Engineer: The target is a plasmid stabilization system protein from Xenorhabdus innexi: MTMHVIWEDKAISDRLGIFEGLYQHNPRAAEDTDEVFEDKVGLLETNPLLGVANPHSKGRVLKLKSIPFNIYYDEQGRTVRIMRILHQKRQYP

The starting binder is a nanobody: QVQLQESGGGLVQPGGSLRLSCAASGSISSLDMMGWYRQPPGKQREWVATITSSGRLFYADSVKGRFAISRDNAKNTVYLQMNDLKPEDTAVYYCNALRGGRRSWGQGTQVTVSS

Structure prediction before any mutation:
């Protein structure tokens, strides 16, 4: 079953801020990082339970291995909601 | 579900100029990002330039100072002005857009820089 993915405004802002921050130092890395986000979120369309349950809040965390970021999302019914993309060293909530 | 259509490619001599256009289905003011990529013969697709919803501009080092990305919201179109073209700029140029975290790609337009 294919899930419907929705990006919250905060997650879009996170993604844009990560791109702009990386671009100043390495434009190629900025694009490569953004492609990882798109690819991994795409996996949630068919595997919404791929991330681990977040013990401190509602939802799930997809911890990325190739780049130091976590994707915070929840799933209900047929919808995956991307809530945040944050650096792995950053506290959240 | 943004549909994108590129135009403006062609054959040009080194040092020449071309302006590529990317027409979008629907308003581009709601897009998070729009950008240009290119695929040189026998190579992987590479990033060229990006314009964000706030109007910030980003360029790959290889095109800085020669290419300019812009947009016209009334026409729902993004442009890539390419000046001082070099043979290494030869590629199929693709437009893309990001809306709600999903990228859409155009079908591409060929740019050939040859004497």
């Amino acid at each position: 079953m294919t899930m419907h993915v929705i990006w919250e405004d905060k997650a879009i802002s996170d993604r844009l801020g990560i791109f702009e921050g990386l671009y100043q130092h390495n434009p190629r890395a900025a694009e490569d990082t953004d492609e990882v986000f798109e690819d991994k979120v795409g996996l949630l369309e068919t595997n919404p339970l791929l991330g681990v349950a977040n013990p401190h809040s509602k939802g799930r965390v997809l911890k990325l291995k190739s780049i130091p970021f976590n994707i915070y999302y929840d799933e209900q019914g047929r919808t995956v909601r991307i809530m945040r993309i944050l650096h792995q060293k950053r506290q959240y909530p | 579900q943004v549909q994108l259509q590129e135009s403006g490619g062609g054959l040009v001599q080194p040092g020449g100029s071309l302006r590529l256009s990317c027409a979008a289905s629907g308003s581009i003011s709601s897009l998070d990002m729009m950008g240009w990529y290119r695929q040189p013969p026998g190579k992987q697709r590479e990033w060229v330039a990006t314009i964000t919803s706030s109007g910030r501009l980003f360029y790959a080092d290889s095109v800085k100072g020669r290419f300019a990305i812009s947009r016209d919201n009334a026409k729902n179109t993004v442009y890539l002005q390419m000046n001082d073209l070099k043979p290494e700029d030869t590629a199929v140029y693709y437009c893309n857009a990001l809306r709600g975290g999903r990228r859409s790609w155009g079908q591409g337009t060929q740019v050939t820089v040859s004497s």

What is the site like?

Analyst: It is mostly helical. The target offers hydrophobic and aromatic side chains (V5, W7, I12, L16, F19, Y23), many acids (D9, E20, E31, D34, E38, E45) and the basic R15. Every structure and every effect on binding here is a computed prediction, not an experimental result. Numbering runs sequentially along each chain, not by an antibody scheme, and the parent is the best design so far.

Engineer: The first trial is L98Y/G100Q/R103F, in the binder's CDR3. Is it predicted to bind less well than the starting design?

Analyst: The start has no reliable pose, so its contacts are unknown. Yes, the variant is predicted to bind less well. It cannot be placed reliably either, which leaves no structural explanation.

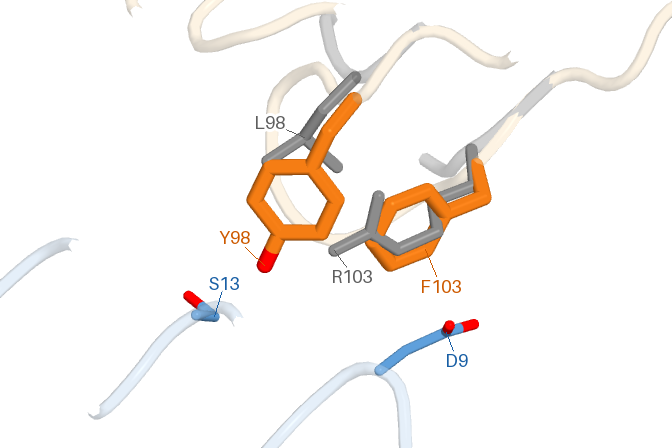
Binder substitutions R103F and L98Y, with the old binder laid onto the new pose, old side chains in gray, new ones in orange and target D9 and S13 in blue. Here and below, any dashes link polar atoms that lie close in one sampled model; a bond that most other predictions lack is treated as absent in the text.

Engineer: Is M34T/G100T/R102K, also made from the start, worth pursuing?

Analyst: Yes, it is predicted to bind better and becomes the parent. A pose emerges in which K102 forms a salt bridge with target E45, T100 grazes target W7 and I12, and T34 in CDR1 makes no consistent contact. No single substitution can take the credit.

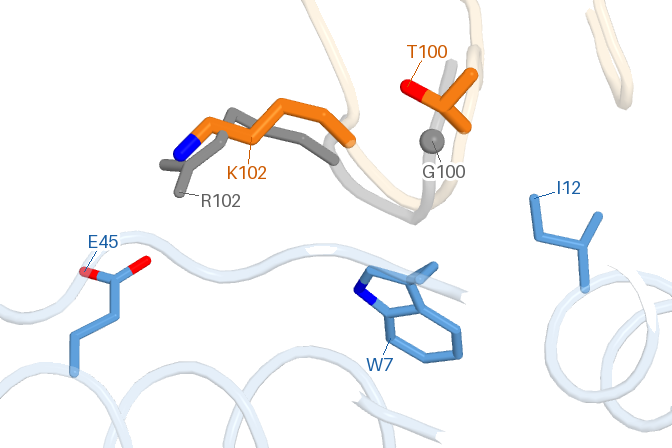
R102K and G100T with target W7, I12 and E45.

Engineer: How does L98N/T100W alter the way the binder recognises the target?

Analyst: In the parent, L98 rests against target R15, and T100 lightly contacts target W7 and I12. Predicted recognition worsens, and the pose becomes uncertain. Lost leucine packing or the bulk of tryptophan could be responsible.

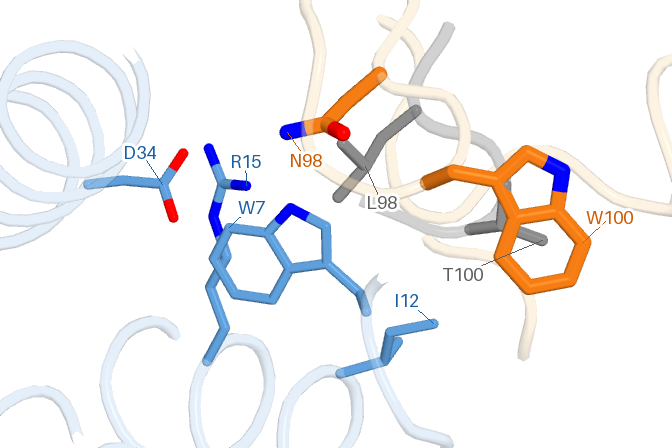
L98N and T100W with target W7, I12, R15 and D34.

Engineer: Compared with the parent, does R56K/F58L in CDR2 improve predicted binding?

Analyst: R56 pairs with target E20, while F58 lies against target F19, E20 and Y23. No, computed binding declines, and no dependable pose remains. Keeping the charge at one position and the hydrophobicity at the other is apparently not enough, so shape may matter.

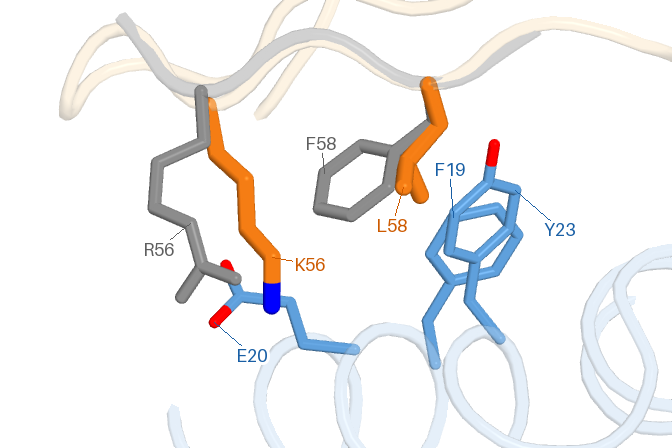
F58L and R56K laid onto the parent's pose, with target F19, E20 and Y23.

Engineer: Is the G101R variant expected to bind less well than the parent?

Analyst: G101 makes a backbone hydrogen bond to target R15. Yes, predicted binding is far weaker, with no trustworthy pose. A long, positive side chain may crowd the loop and sit poorly near the target's arginine.

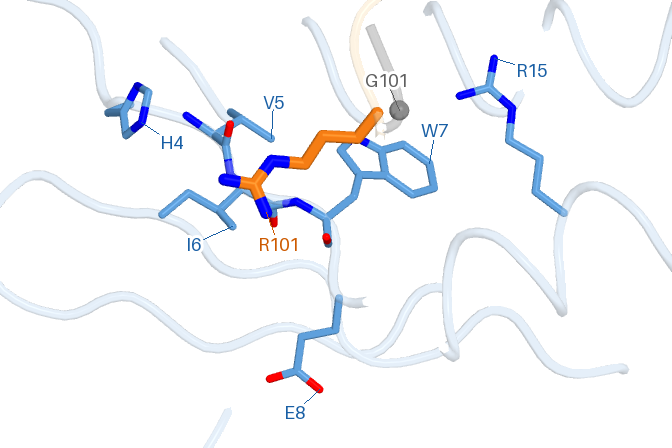
G101R laid onto the parent's pose, with target residues including V5, W7 and R15.

Engineer: Is R56Y/G101K/R103W worth pursuing?

Analyst: R56 and G101 bond to target E20 and R15, respectively. R103 forms a salt bridge with target D34 and leans on target E38, though it is near the positive R15. No, predicted binding is far worse, and the pose is unresolved. Removing two salt-bridging arginines could hurt, as could another long cation at 101.

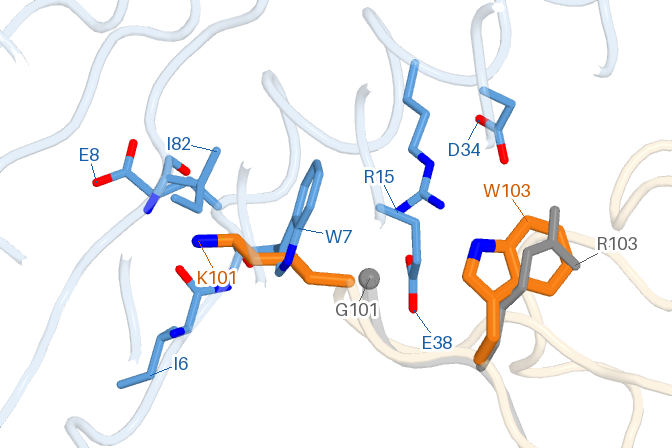
R103W and G101K laid onto the parent's pose, with target residues including W7, R15, D34 and E38.

Engineer: How does T52V affect recognition?

Analyst: T52, in CDR2, only skims target E20. Modelled recognition improves, and the substitution is kept. V52 lightly contacts target L16 and E20. Exchanging a hydroxyl for a methyl preserves the branched shape and probably suits the nearby leucine, although such faint contacts are thin evidence.

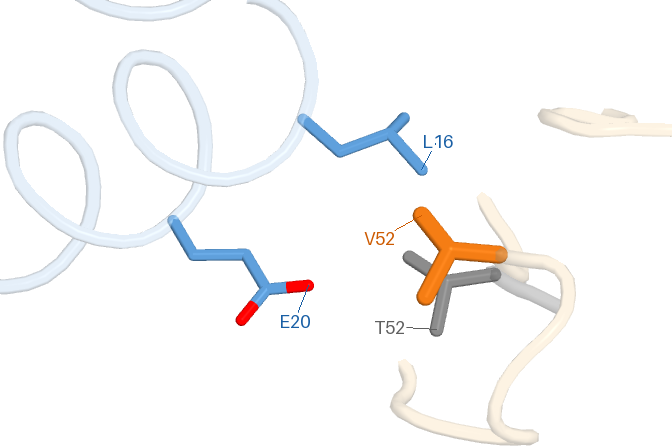
T52V with target L16 and E20.

Engineer: Does T100G improve computed binding over this parent?

Analyst: T100 has only marginal contact with target W7 and I12. Yes, predicted binding improves, so the original glycine returns. It brushes the same residues, so the contacts do not explain the gain. Glycine may allow a backbone shape that threonine resists.

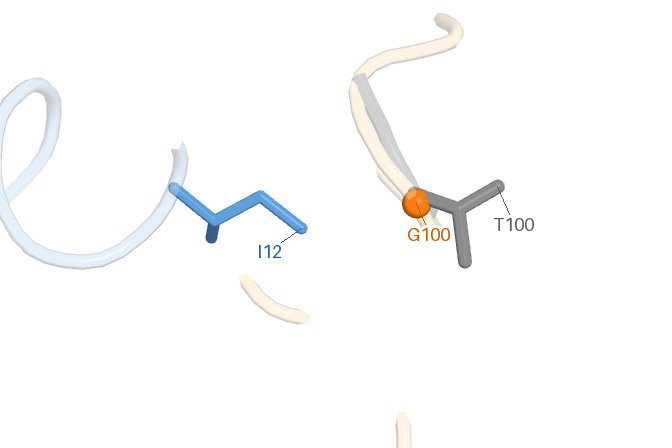
T100G with target I12.

Engineer: Is M33I/Y59V/G101V predicted to bind less well than the parent?

Analyst: M33 sits against target L16 and F19, Y59 has a backbone hydrogen bond to target Y23, and G101 now grazes target W7, I12, R15 and E38. Yes, the variant is expected to bind far less well, and it has no reliable pose. All three new side chains branch next to the backbone and might restrict the loops, but their effects cannot be separated.

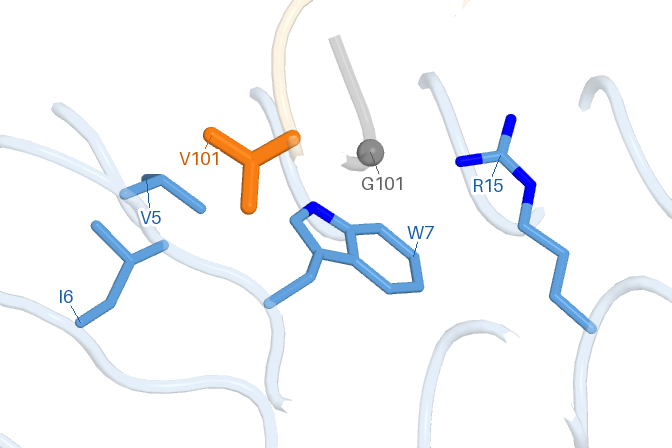
G101V laid onto the parent's pose, with target V5, I6, W7 and R15.

Engineer: Is F58L worth pursuing on its own?

Analyst: The F58 ring lies against target F19, E20 and Y23. No, computed binding is far worse. L58 contacts target L16 and E20 but neither aromatic residue, which suggests that leucine cannot replace the broad face of the ring.

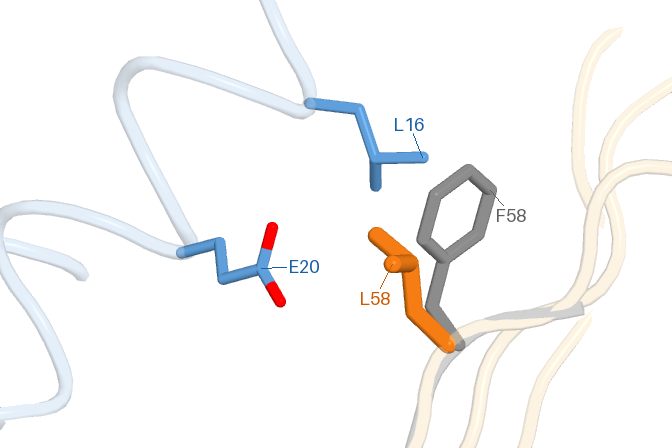
F58L with target L16 and E20, the old binder laid onto the new pose.

Engineer: How does M33F/L98E change recognition?

Analyst: M33 contacts target L16 and F19, and L98 contacts target R15. Predicted recognition worsens. The binder adopts a different pose, with F33 against target S13 and L16 and E98 hydrogen-bonded to that same serine. The pair seems not to fit the parent's arrangement, though this trial alone cannot say which substitution is responsible.

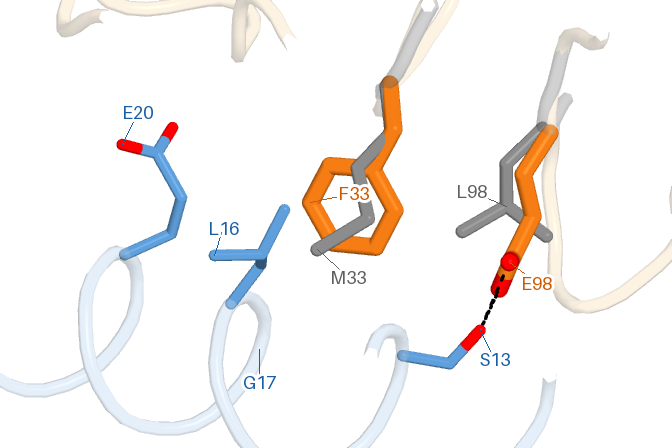
M33F and L98E with target S13, L16, G17 and E20, the old binder laid onto the new pose.

Engineer: Compared with the parent, does L98R improve predicted binding?

Analyst: Again the leucine being replaced rests on target R15. No, modelled binding declines. R98 gains a salt bridge to target D34 but presses against the like-charged R15. The pose shifts, settling V52 onto target L16 and breaking the bridge from R56 to target E20. The repulsion and the lost bridge probably outweigh the gains.

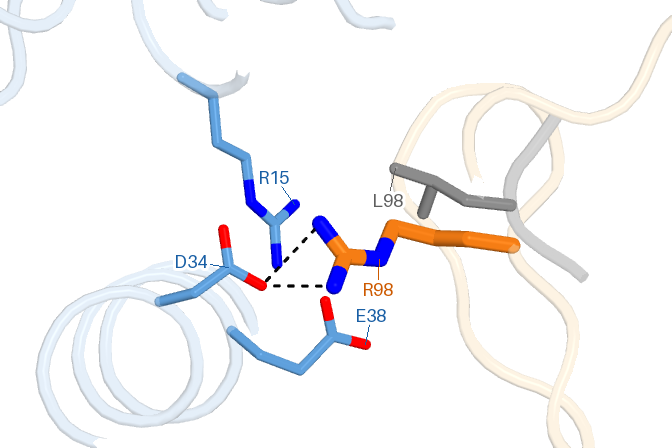
L98R with target R15, D34 and E38.

Engineer: Is the variant with L98E alone expected to bind less well than the parent?

Analyst: The substitution replaces the same leucine beside target R15. No, the variant is predicted to bind better and is carried forward. E98 forms a salt bridge with R15, which likely outweighs its closeness to the target's acidic E38.

The pose shifts too. Framework W47 gains packing against target E20 and a backbone hydrogen bond to target Y23, and T50 meets target L16. Meanwhile M33 leaves target F19, and Y37 leaves target E31. Since L98E helps alone, the earlier M33F/L98E result points to F33 as the liability in that pair.

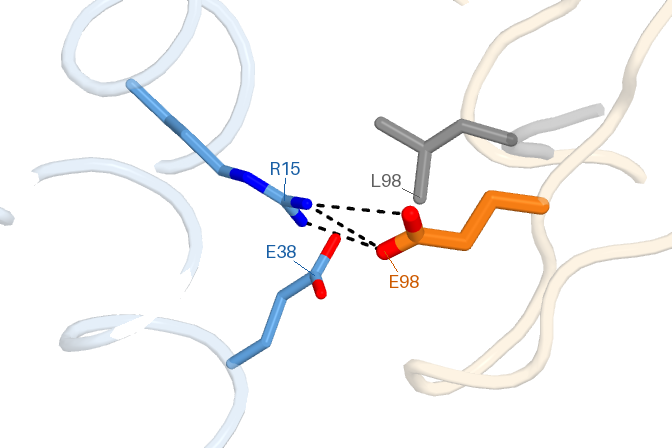
L98E with target R15 and E38.

Engineer: Is S54D worth pursuing?

Analyst: S54, in CDR2, sits against target D9. No, predicted binding is far worse. D54 stays against that aspartate, so repulsion between neighbouring carboxylates is the likely cause.

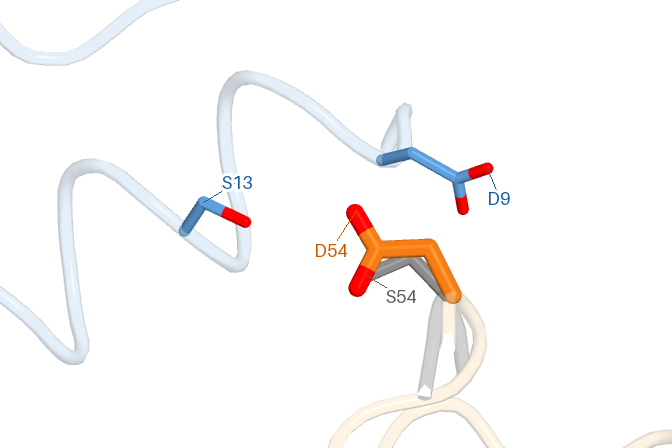
S54D with target D9 and S13.

Engineer: How does G100R alter recognition?

Analyst: G100 now skims target V5 and W7. Computed recognition worsens greatly. The binder takes a different pose, in which R100 has no lasting target contact. The parent's arrangement may need the small size or flexibility of glycine.

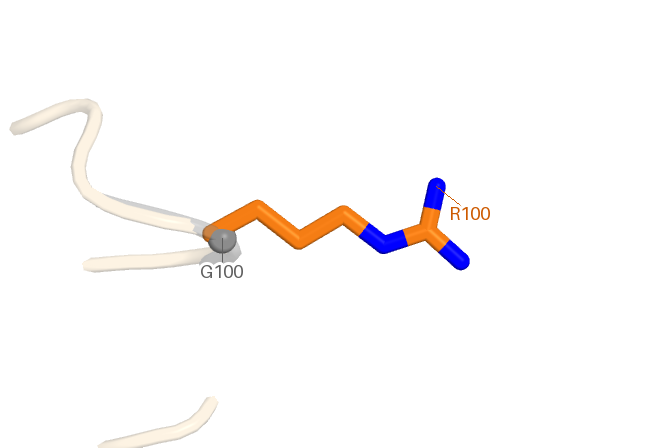
G100R, the old binder laid onto the new pose, with no target residue close enough to draw.

Engineer: Does S54G/F58L/G100D improve on the parent's modelled binding?

Analyst: S54 contacts target D9, F58 now covers target L16, G17 and E20, and G100 brushes target V5 and W7. No, predicted binding declines sharply. G54 has no stable contact, L58 misses target G17, and D100 grazes target V5, W7 and E45.

Elsewhere M33 gains contact with target R15, but W47, S53 and R56 lose interactions with target E20, D9 and S13, respectively. The loosening appears widespread and cannot be assigned to one substitution.

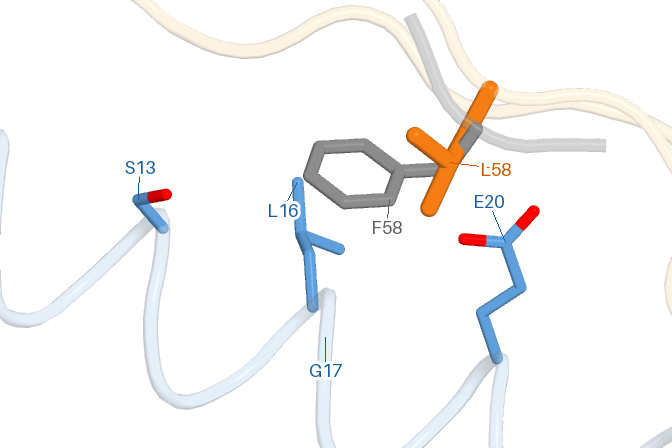
F58L with target S13, L16, G17 and E20.

Engineer: Is the F58M variant predicted to bind less well than the parent?

Analyst: F58 spans target L16, G17 and E20. Yes, computed binding is far weaker. M58 keeps L16 and E20 but misses G17. Although R56 regains its bridge to target E20, W47 loses its packing there, and S53 and S54 lose their hold on target D9. A flat ring probably covers the helix surface at a glycine better than a flexible chain does.

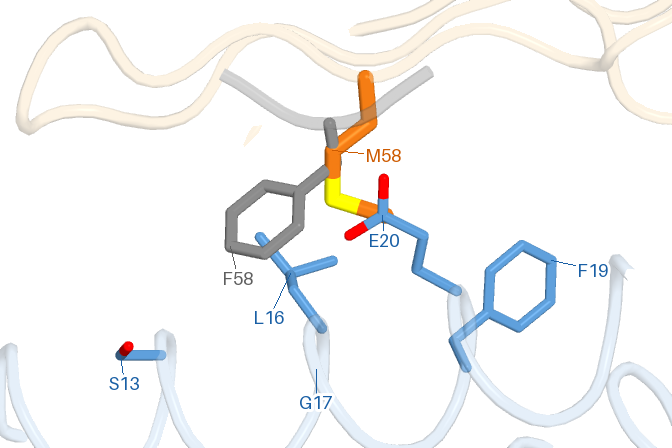
F58M with target S13, L16, G17, F19 and E20.

Engineer: Is Y59F/G101S worth pursuing?

Analyst: Y59 now makes a backbone hydrogen bond to target E20, and G101 just reaches target W7. Yes, predicted binding is better, and both substitutions are kept. F59 retains the backbone bond, S101 hydrogen-bonds to target E45, and G100 gains a backbone hydrogen bond to target W7. The new bonds suggest that a small polar residue suits 101, but neither substitution is tested alone.

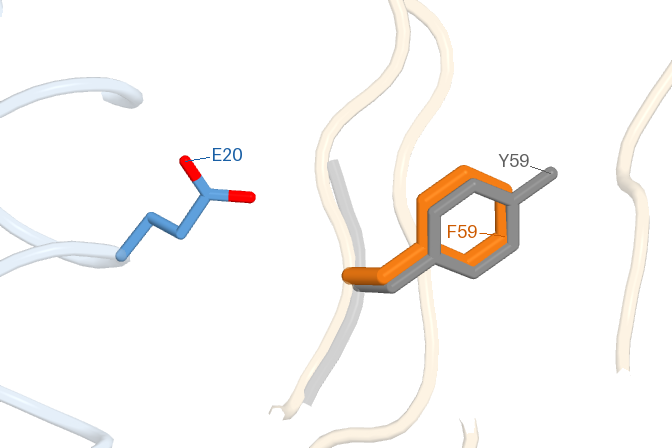
Y59F with target E20.

Engineer: Which design is best overall?

Analyst: The one just described, which carries M34T/T52V/Y59F/L98E/G101S/R102K. It is predicted to bind far better than the start, with a confidently modelled interface. Its sequence is: QVQLQESGGGLVQPGGSLRLSCAASGSISSLDMTGWYRQPPGKQREWVATIVSSGRLFFADSVKGRFAISRDNAKNTVYLQMNDLKPEDTAVYYCNAERGSKRSWGQGTQVTVSS

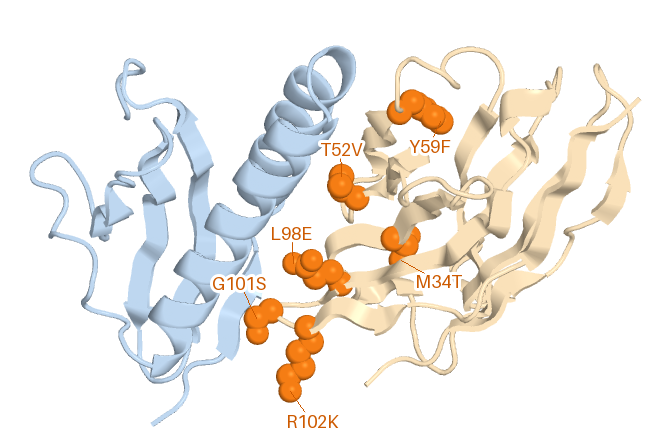
The whole final complex, with the target pale blue, the binder pale orange and side chains that differ from the start as orange spheres.

Engineer: What does this target want from a binder?

Analyst: The predictions favor hydrophobic cover over target L16, supplied by binder M33, T50, V52 and F58. Position 58 does much better with phenylalanine than with leucine or methionine, and 52 prefers valine to threonine. The framework extends the interface, with W47 against target F19, E20 and Y23, and K64 paired with E20.

Around that patch, they favor complementary polar groups. Binder E98 pairs with target R15, and R103 with target D34 and E38. Serines at 53 and 54 meet target D9, and S101 reaches target E45. Glycine is the preferred residue at 100, where the backbone bonds to target W7.

They disfavor like charges side by side, as with an acid at 54 or arginine at 98. They also argue against phenylalanine at 33 alongside E98, and against large side chains at 100 or 101, where CDR3 seems to need a close approach to the target.